# Mutating a minibinder against SdhE

The target is the FAD assembly factor SdhE from Pseudomonadota, and the binder is a 92-residue minibinder. Every structure and binding outcome here comes from prediction, and none is measured.

Target sequence: MTGDAELETRRKRLLYRSVYRGNKENDILLGQFAQAHIEGFGALELDQYERLLNTSDNDIFDWITGKADVPPEADTPVLRQLLAFKVRF

Starting design: PLRSLKDLSDADRAAIEKALSEDSKEARKAFRRVIRKLLKAAGIKSKKKIKKKVKQAEKYLKELRKAAKQGYSENLGNVAIFGYLRQLRRPQ

This is the structural model for those sequences.
């Protein structure tokens, strides 16, 4: 499997996890975000995004709404993109 | 530079949340007041730019109210509006 094929397989898997996370609000937020950004993610961004997908819904929501500070270990360029993402309806 | 929203007062947060659930003159005025406060705190000083960004925020607020009537949860509206406020506070 080539490096490009491996990245594309990973993008598809993480996109699926974003759309089918099992929480209606998070499926909409993360699904739209992934559809807009994931094709531009290389290996580093995919690592950062996968770590974000392993994060609890409550932590993500608290960071987006500003109820909690983002801890240094979670403060990645990908998270910063999510914090600034406009959900559309 | 962008600032965290954690320092919003409880009253400011309540005004934003009320504007999502209630379309009244009072709620709209309070919403605009909070938005202007947030923009100024982020270093945006131009009256023209503030006016434009307030209009943008009000347009998005209307979209979120419409989505709520179509069955999207109030919680998603709250996440969406507070997330959007970070984008709005960018200098550009």
């Amino acid at each position: 499997m080539t490096g490009d094929a491996e990245l594309e397989t990973r993008r598809k898997r993480l996109l699926y996890r974003s759309v089918y996370r099992g929480n209606k609000e998070n499926d909409i937020l993360l699904g739209q975000f992934a559809q807009a950004h994931i094709e531009g993610f290389g290996a580093l961004e995919l690592d950062q995004y996968e770590r974000l997908l392993n994060t609890s819904d409550n932590d993500i929501f608290d960071w987006i709404t500003g109820k909690a500070d983002v801890p240094p270990e979670a403060d990645t360029p990908v998270l910063r993109q999510l914090l600034a993402f406009k959900v559309r309806f | 530079p962008l600032r965290s929203l954690k320092d919003l007062s409880d009253a400011d947060r309540a005004a934003i949340e009320k504007a999502l659930s209630e379309d009244s003159k009072e709620a709209r005025k309070a919403f605009r007041r909070v938005i202007r406060k947030l923009l100024k705190a982020a270093g945006i000083k131009s009256k023209k730019k503030i006016k434009k960004k307030v209009k943008q925020a009000e347009k998005y607020l209307k979209e979120l109210r419409k989505a709520a009537k179509q069955g999207y949860s109030e919680n998603l509206g709250n996440v969406a509006i507070f997330g959007y406020l970070r984008q709005l506070r960018r200098p550009q």

The starting design lays its fourth helix across the target. Binder Leu76 packs against target Glu25, Ile28 and Phe89, binder Val79 meets target Phe61 and Ile64, and binder Arg86 hydrogen-bonds to the target backbone at Trp63 and Ile64. The binder's third helix and the following loop rest against the target's C-terminal tail, with binder Leu64, Ala67 and Tyr72 gathered around target Phe89.

All mutations are in the binder. Each design is built on and compared with the current lead, initially the starting design.

## 1. Leu64 to Phe, Tyr72 to Asn, Tyr84 to Phe

Leu64 and Tyr72 both touch target Phe89, and Tyr72 also reaches target Ile28. Tyr84, in helix 4, lies against target Lys86. Upon these mutations, the complex is predicted to form less readily.

No reliable pose emerges, and the starting design stays. Small, polar Asn may cover the hydrophobic tail poorly, though either new Phe could also be responsible.

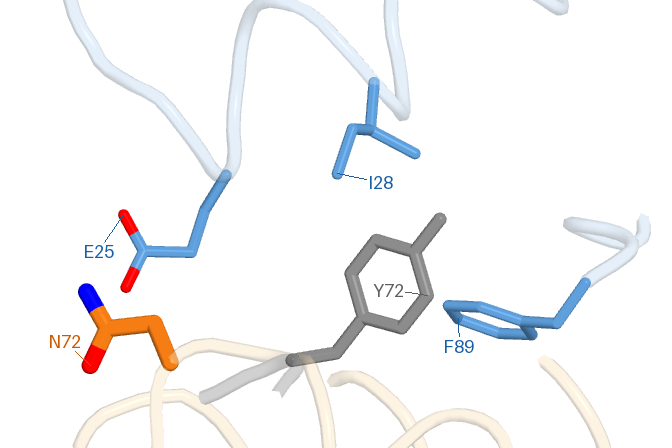
Tyr72 to Asn, overlaid on the earlier pose near target Ile28 and Phe89, with the old side chain gray, the new one orange and target residues blue. These views use one predicted model apiece and draw its polar contacts as dashes; the text goes by what most predictions agree on, which may be fewer bonds.

## 2. Leu5 to Val, Ala67 to Gln, Leu76 to Asn

Leu5, in the N-terminal loop, grazes target Ile64 and Thr65. Ala67 and Leu76 share target Phe89, and Leu76 also meets target Glu25 and Ile28. In the prediction, this variant looks like a worse binder than the current lead.

Its placement is uncertain. Two polar amides plausibly suit the surroundings of an aromatic ring less well than the hydrocarbons they replace.

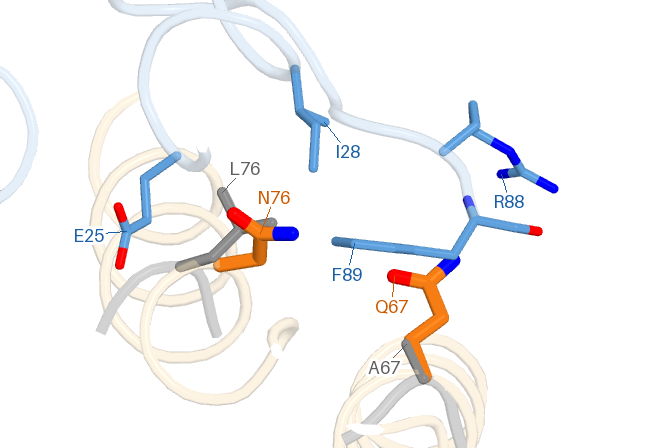
Leu76 to Asn and Ala67 to Gln, overlaid on the earlier pose near target Glu25, Ile28 and Phe89.

## 3. Ala67 to Val, Leu76 to Asn, Val79 to Tyr

Ala67 and Leu76 border target Phe89, while Val79 rests on target Phe61 and Ile64. The thing to know about this combination is that it weakens the predicted interaction.

The binder finds no dependable position. Both designs carrying Asn76 fare worse, which casts suspicion on losing Leu without isolating it.

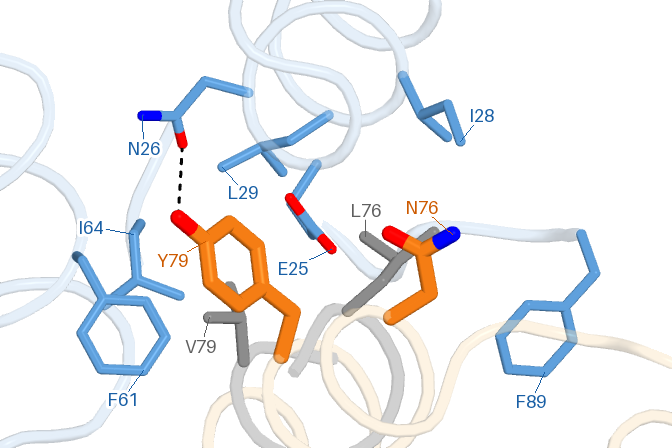
Val79 to Tyr and Leu76 to Asn, with target Ile28, Phe61, Ile64 and Phe89.

## 4. Arg13 to Pro, Phe82 to Asn, Arg86 to Ile

Arg13, in helix 1, hydrogen-bonds to the backbone of target Thr65, which Phe82 touches from helix 4. Arg86 bonds to the backbone of target Trp63 and Ile64. For this variant, predicted affinity relative to the current lead falls.

The pose is unresolved. Neither Pro nor Ile can supply arginine's side-chain hydrogen bonds, and Pro may also distort its helix.

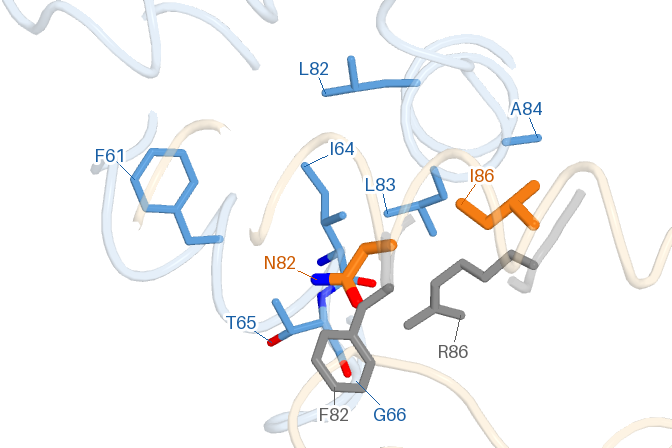
Arg86 to Ile and Phe82 to Asn, overlaid on the earlier pose near target Ile64, Thr65 and Leu83.

## 5. Asn75 to Arg, Val79 to Met

In helix 4, Asn75 only brushes target Glu25 and Phe61, and Val79 contacts target Phe61 and Ile64. Upon these mutations, the modelled complex forms far more readily, and this design becomes the current lead.

Arg75 packs against target Glu25 and Phe61 and hydrogen-bonds to target Asn58. Met79 keeps valine's partners and adds target Glu25. Elsewhere, binder Asn78 gains target Phe61, binder Ala80 gains target Phe89, and binder Arg86 bonds to the backbone of target Leu83. The longer side chains probably fill unused space, though their contributions cannot be separated.

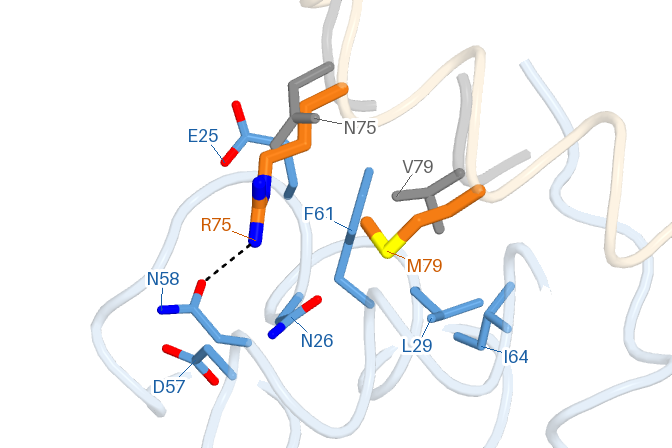
Val79 to Met and Asn75 to Arg, with target Glu25, Asn58, Phe61 and Ile64.

## 6. Arg13 to Ser, Tyr72 to Trp

Arg13 bonds to the backbone of target Thr65 and touches target Gly66, while Tyr72 spans target Ile28 and Phe89. As modelled, this variant looks like a far worse binder than the current lead.

Ser13 makes no lasting contact. Trp72 leaves target Ile28 and lies along target Val87, Arg88 and Phe89. Binder Tyr60 and Glu63 now meet target Phe89, while binder Leu76 and Ala80 lose it. The bulky indole may draw the tail away from helix 4, compounding the lost hydrogen bond.

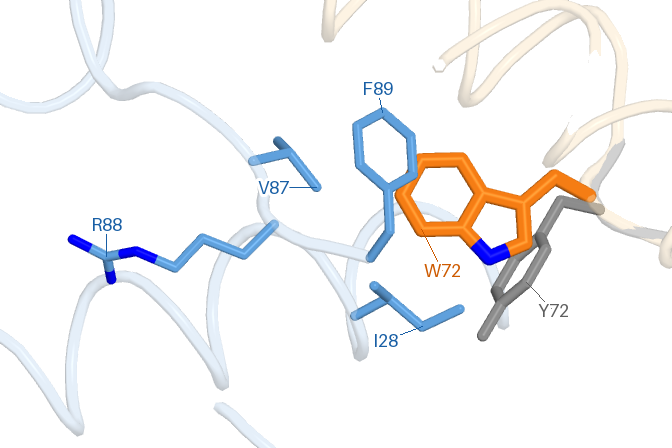
Tyr72 to Trp, with target Ile28, Val87, Arg88 and Phe89.

## 7. Gln56 to Lys, Tyr72 to Met, Phe82 to Tyr

Gln56, in helix 3, has no stable target partner. Tyr72 touches target Ile28 and Phe89, and Phe82 touches target Thr65. The thing to know about these mutations is that they strengthen the predicted interaction, so all three carry forward.

Lys56 remains unengaged, Met72 keeps only target Phe89, and Tyr82 stays on target Thr65. These contacts do not explain the gain.

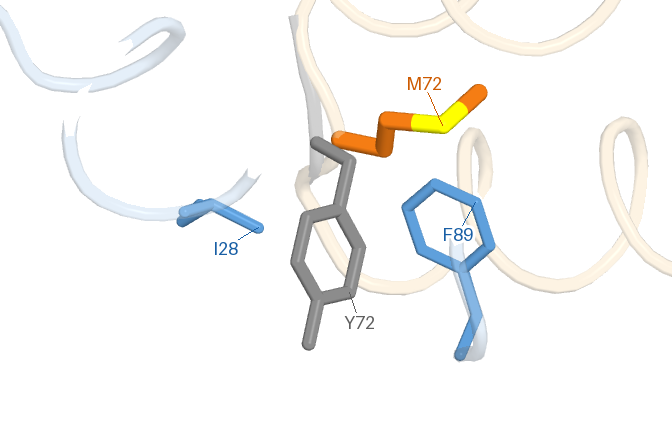
Tyr72 to Met, with target Ile28 and Phe89.

## 8. Met72 to Lys, Arg75 to Asn, Met79 to Val

Met72 rests on target Phe89, while Arg75 and Met79 together cover target Glu25, Asn58, Phe61 and Ile64. For this variant, computed affinity falls far below that of the current lead.

Lys72 scarcely reaches target Phe89, Asn75 loses target Asn58 and Phe61, and Val79 loses target Glu25. Undoing design 5 likely accounts for much of the drop, although a charge beside the aromatic ring may add to it.

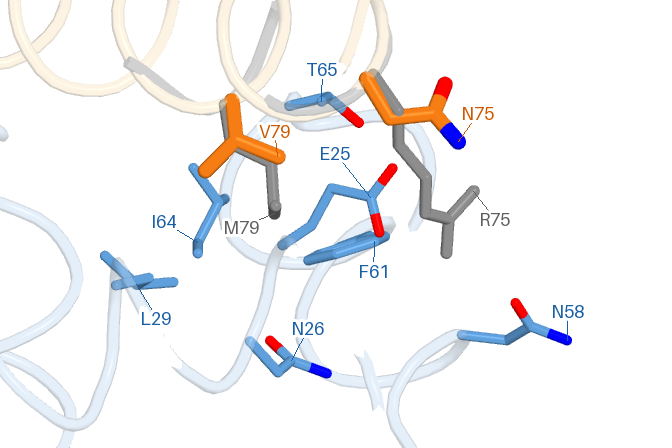
Met79 to Val and Arg75 to Asn, with target Glu25, Asn58, Phe61 and Ile64.

## 9. Ala80 to Asp, Tyr82 to Phe, Arg86 to His

Along helix 4, Ala80 sits against target Val87 and Phe89, Tyr82 meets target Thr65, and Arg86 bonds to the backbone of target Trp63, Ile64 and Leu83. Upon these mutations, the complex is expected to form far less readily.

No trustworthy pose results. Earlier leads tolerate Phe82, so the likelier causes are Asp bringing charge to a hydrophobic spot and His lacking arginine's reach.

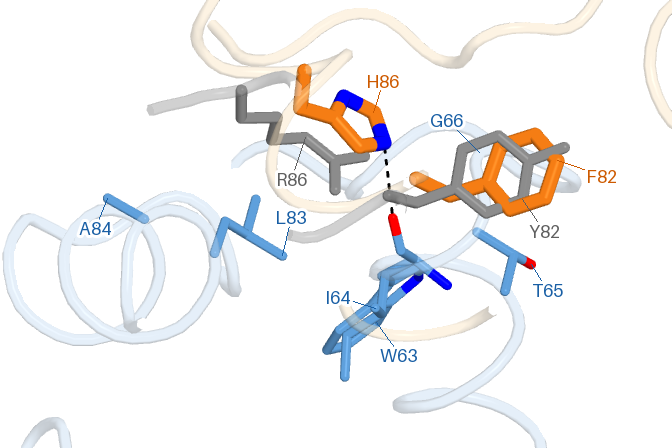
Arg86 to His and Tyr82 to Phe, with target Trp63, Ile64, Thr65 and Leu83.

## 10. Leu76 to Val, Arg86 to Ala

Leu76 contacts target Glu25, Ile28 and Phe89. Besides its hydrogen bonds, Arg86 lies against target Ile64, Leu83 and Ala84. This variant looks like a much worse predicted binder than the current lead.

Its docking is uncertain. Shortening both side chains probably loosens helix 4 at two separate points, and Ala has no side-chain donor for the target's carbonyls.

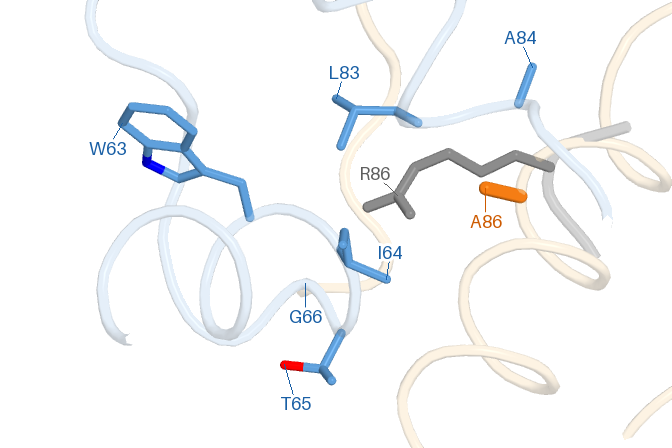
Arg86 to Ala, with target Trp63, Ile64, Leu83 and Ala84.

## 11. Met72 to Ile, Arg75 to Trp

Met72 touches target Phe89, while Arg75 bonds to target Asn58 and lies against target Glu25 and Phe61. The thing to know about this pair is that it greatly weakens the modelled interaction.

Both replacements keep their packing partners, but the bond to target Asn58 disappears. Binder Met79 also loses target Glu25, and binder Ala80 loses target Val87. Bulk alone seems insufficient at position 75, where arginine's donors and charge may better suit the polar surroundings.

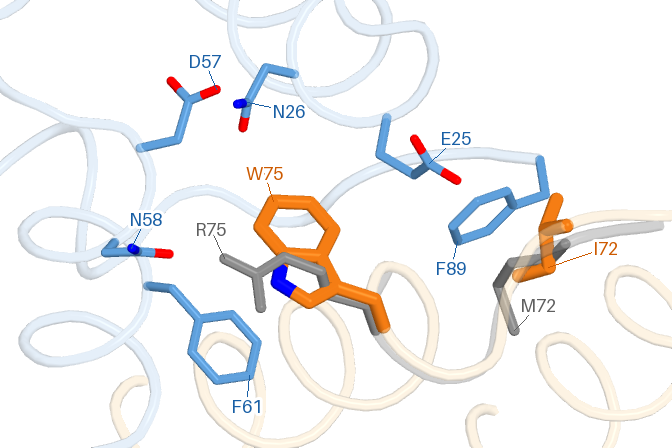
Arg75 to Trp and Met72 to Ile, with target Glu25, Asn58, Phe61 and Phe89.

## 12. Arg75 to His, Ala80 to Asp

Arg75 engages target Glu25, Asn58 and Phe61, and Ala80 faces target Val87 and Phe89. For this variant, predicted affinity relative to the current lead falls steeply.

As with the other Asp80 design, the binder cannot be placed reliably. Burying a carboxylate is a plausible shared cause, though His75 may also fall short of target Asn58.

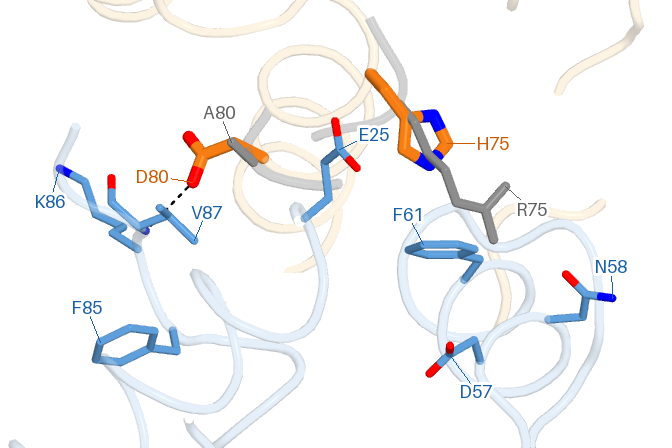
Arg75 to His and Ala80 to Asp, with target Glu25, Asn58, Phe61 and Val87.

## 13. Asn78 to Gln, Arg89 to Met

In helix 4 of the current lead, Asn78 skims target Thr65 and Arg89 has no consistent target contact. Upon these mutations, the complex is predicted to form more readily, and both are kept.

Gln78 packs against target Phe61, perhaps thanks to its extra methylene. Met89 stays unengaged, though an indirect contribution remains possible. Binder Leu2 also gains target Arg80 and Leu83, while binder Arg75 loses its packing with target Glu25.

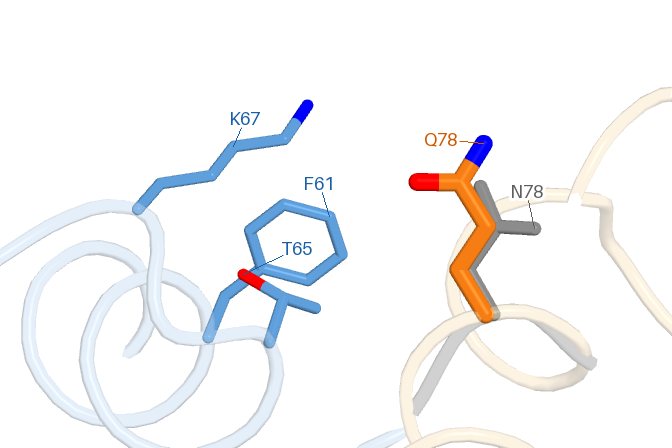
Asn78 to Gln, with target Phe61, Thr65 and Lys67.

## 14. Arg3 to Lys, Ser21 to Thr, Glu74 to Lys

These residues sit in the N-terminal loop, helix 1 and helix 4 respectively, and none steadily touches the target. In the prediction, this variant looks like neither a better nor a worse binder than the current lead, which stays.

The replacements also lack target partners, probably explaining the tolerance. Binder Lys6 gains a salt bridge to target Asp69 and binder Arg75 regains target Glu25, while binder Leu2 loses its contacts.

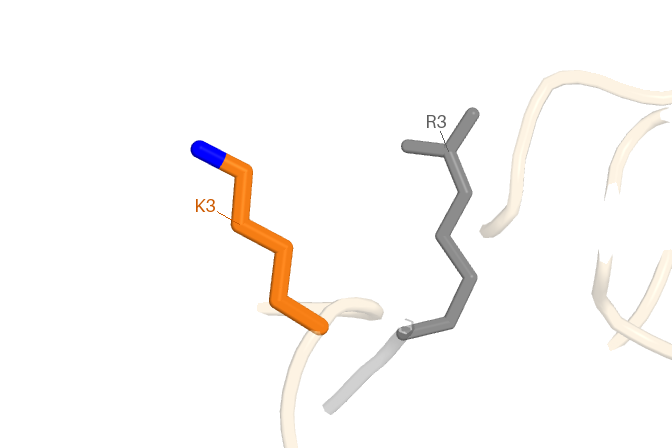
Arg3 to Lys, with no target residue near enough to draw.

## 15. Leu2 to Tyr, Arg86 to Trp, Gln87 to Val

Loop residue Leu2 touches target Arg80 and Leu83. Arg86 bonds to the backbone of target Trp63, Ile64 and Leu83, and neighboring Gln87 grazes target Ala84 and Lys86. The thing to know about this set is that it sharply weakens the computed interaction.

Tyr2 disengages, and Val87 settles on target Ala84. Trp86 still packs against target Leu83 and Ala84 but bonds only to target Ile64. An indole probably cannot replace the hydrogen-bond network of a guanidinium group, though losing Leu2 may matter too.

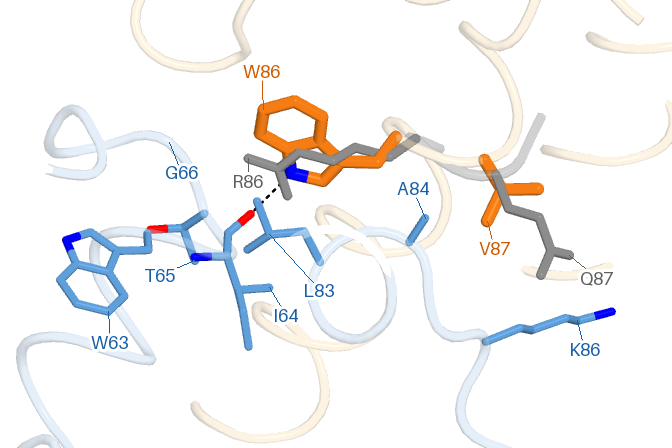
Arg86 to Trp and Gln87 to Val, with target Trp63, Ile64, Leu83 and Ala84.

## 16. Arg13 to Leu, Ser73 to Thr

Arg13 bonds to the backbone of target Thr65 and Gly66, and loop residue Ser73 bonds to target Glu25. For this variant, expected affinity relative to the current lead falls.

Thr73 preserves its hydrogen bond and adds packing with target Lys24, whereas Leu13 has no stable contact. Losing arginine's bonds is therefore the likelier cost.

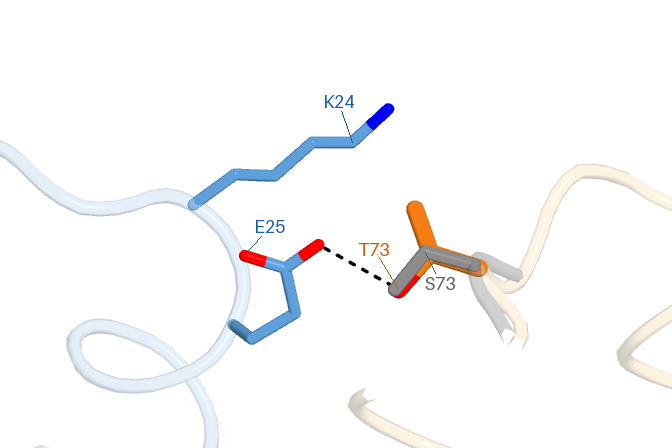
Ser73 to Thr, with target Lys24 and Glu25.

## 17. Arg13 to Pro, Leu76 to Ile

Arg13 holds the backbone of target Thr65 and Gly66, while Leu76 spans target Glu25, Ile28 and Phe89. Upon these mutations, the modelled complex forms less readily.

Pro13 loses touch with the target, and Ile76 keeps target Glu25 and Phe89 but misses target Ile28. Binder Tyr82 gains target Ile64, apparently too little to offset the missing bonds and the altered branching at position 76.

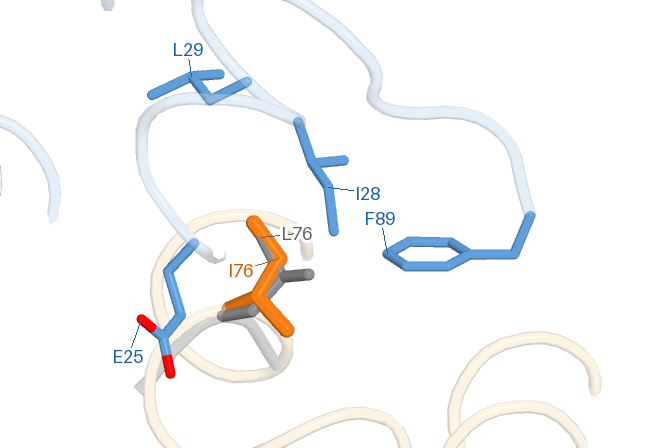
Leu76 to Ile, with target Glu25, Ile28 and Phe89.

## What SdhE wants from a binder

Design 13 is the best overall and is predicted to bind far better than the start. It carries Gln56 to Lys, Tyr72 to Met, Asn75 to Arg, Asn78 to Gln, Val79 to Met, Phe82 to Tyr and Arg89 to Met.

Final design: PLRSLKDLSDADRAAIEKALSEDSKEARKAFRRVIRKLLKAAGIKSKKKIKKKVKKAEKYLKELRKAAKQGMSERLGQMAIYGYLRQLMRPQ

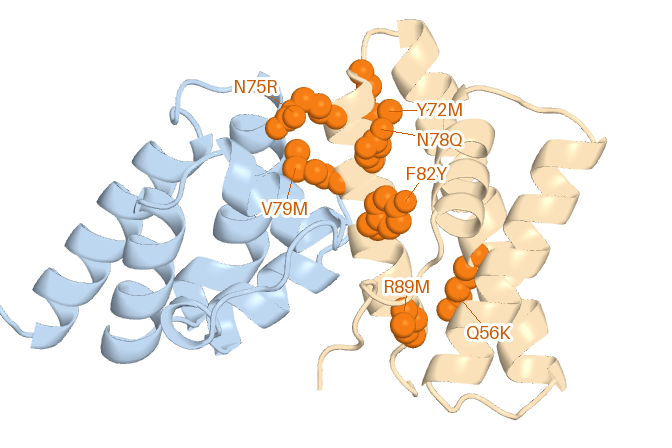
The whole final complex, with the target pale blue, the binder pale orange and side chains that differ from the start as orange spheres.

Because the mutations come in groups, preferences at single positions are inferences. The predictions favor an interface carried by helix 4, with long, flexible side chains around target Phe61: binder Arg75, which also bonds to target Asn58, along with Gln78 and Met79. They also favor arginines at binder positions 13 and 86, donating hydrogen bonds to the target backbone from Trp63 to Gly66 and at Leu83.

Around target Phe89, they favor nonpolar binder residues: Leu64, Met72 and Leu76, with small Ala67 and Ala80. Binder positions 3, 21 and 74 appear tolerant of change.

The predictions disfavor designs that replace binder Arg13, Arg75 or Arg86, shorten or reshape Leu76, put Asp at position 80, or put Asn, Lys or bulky Trp at position 72.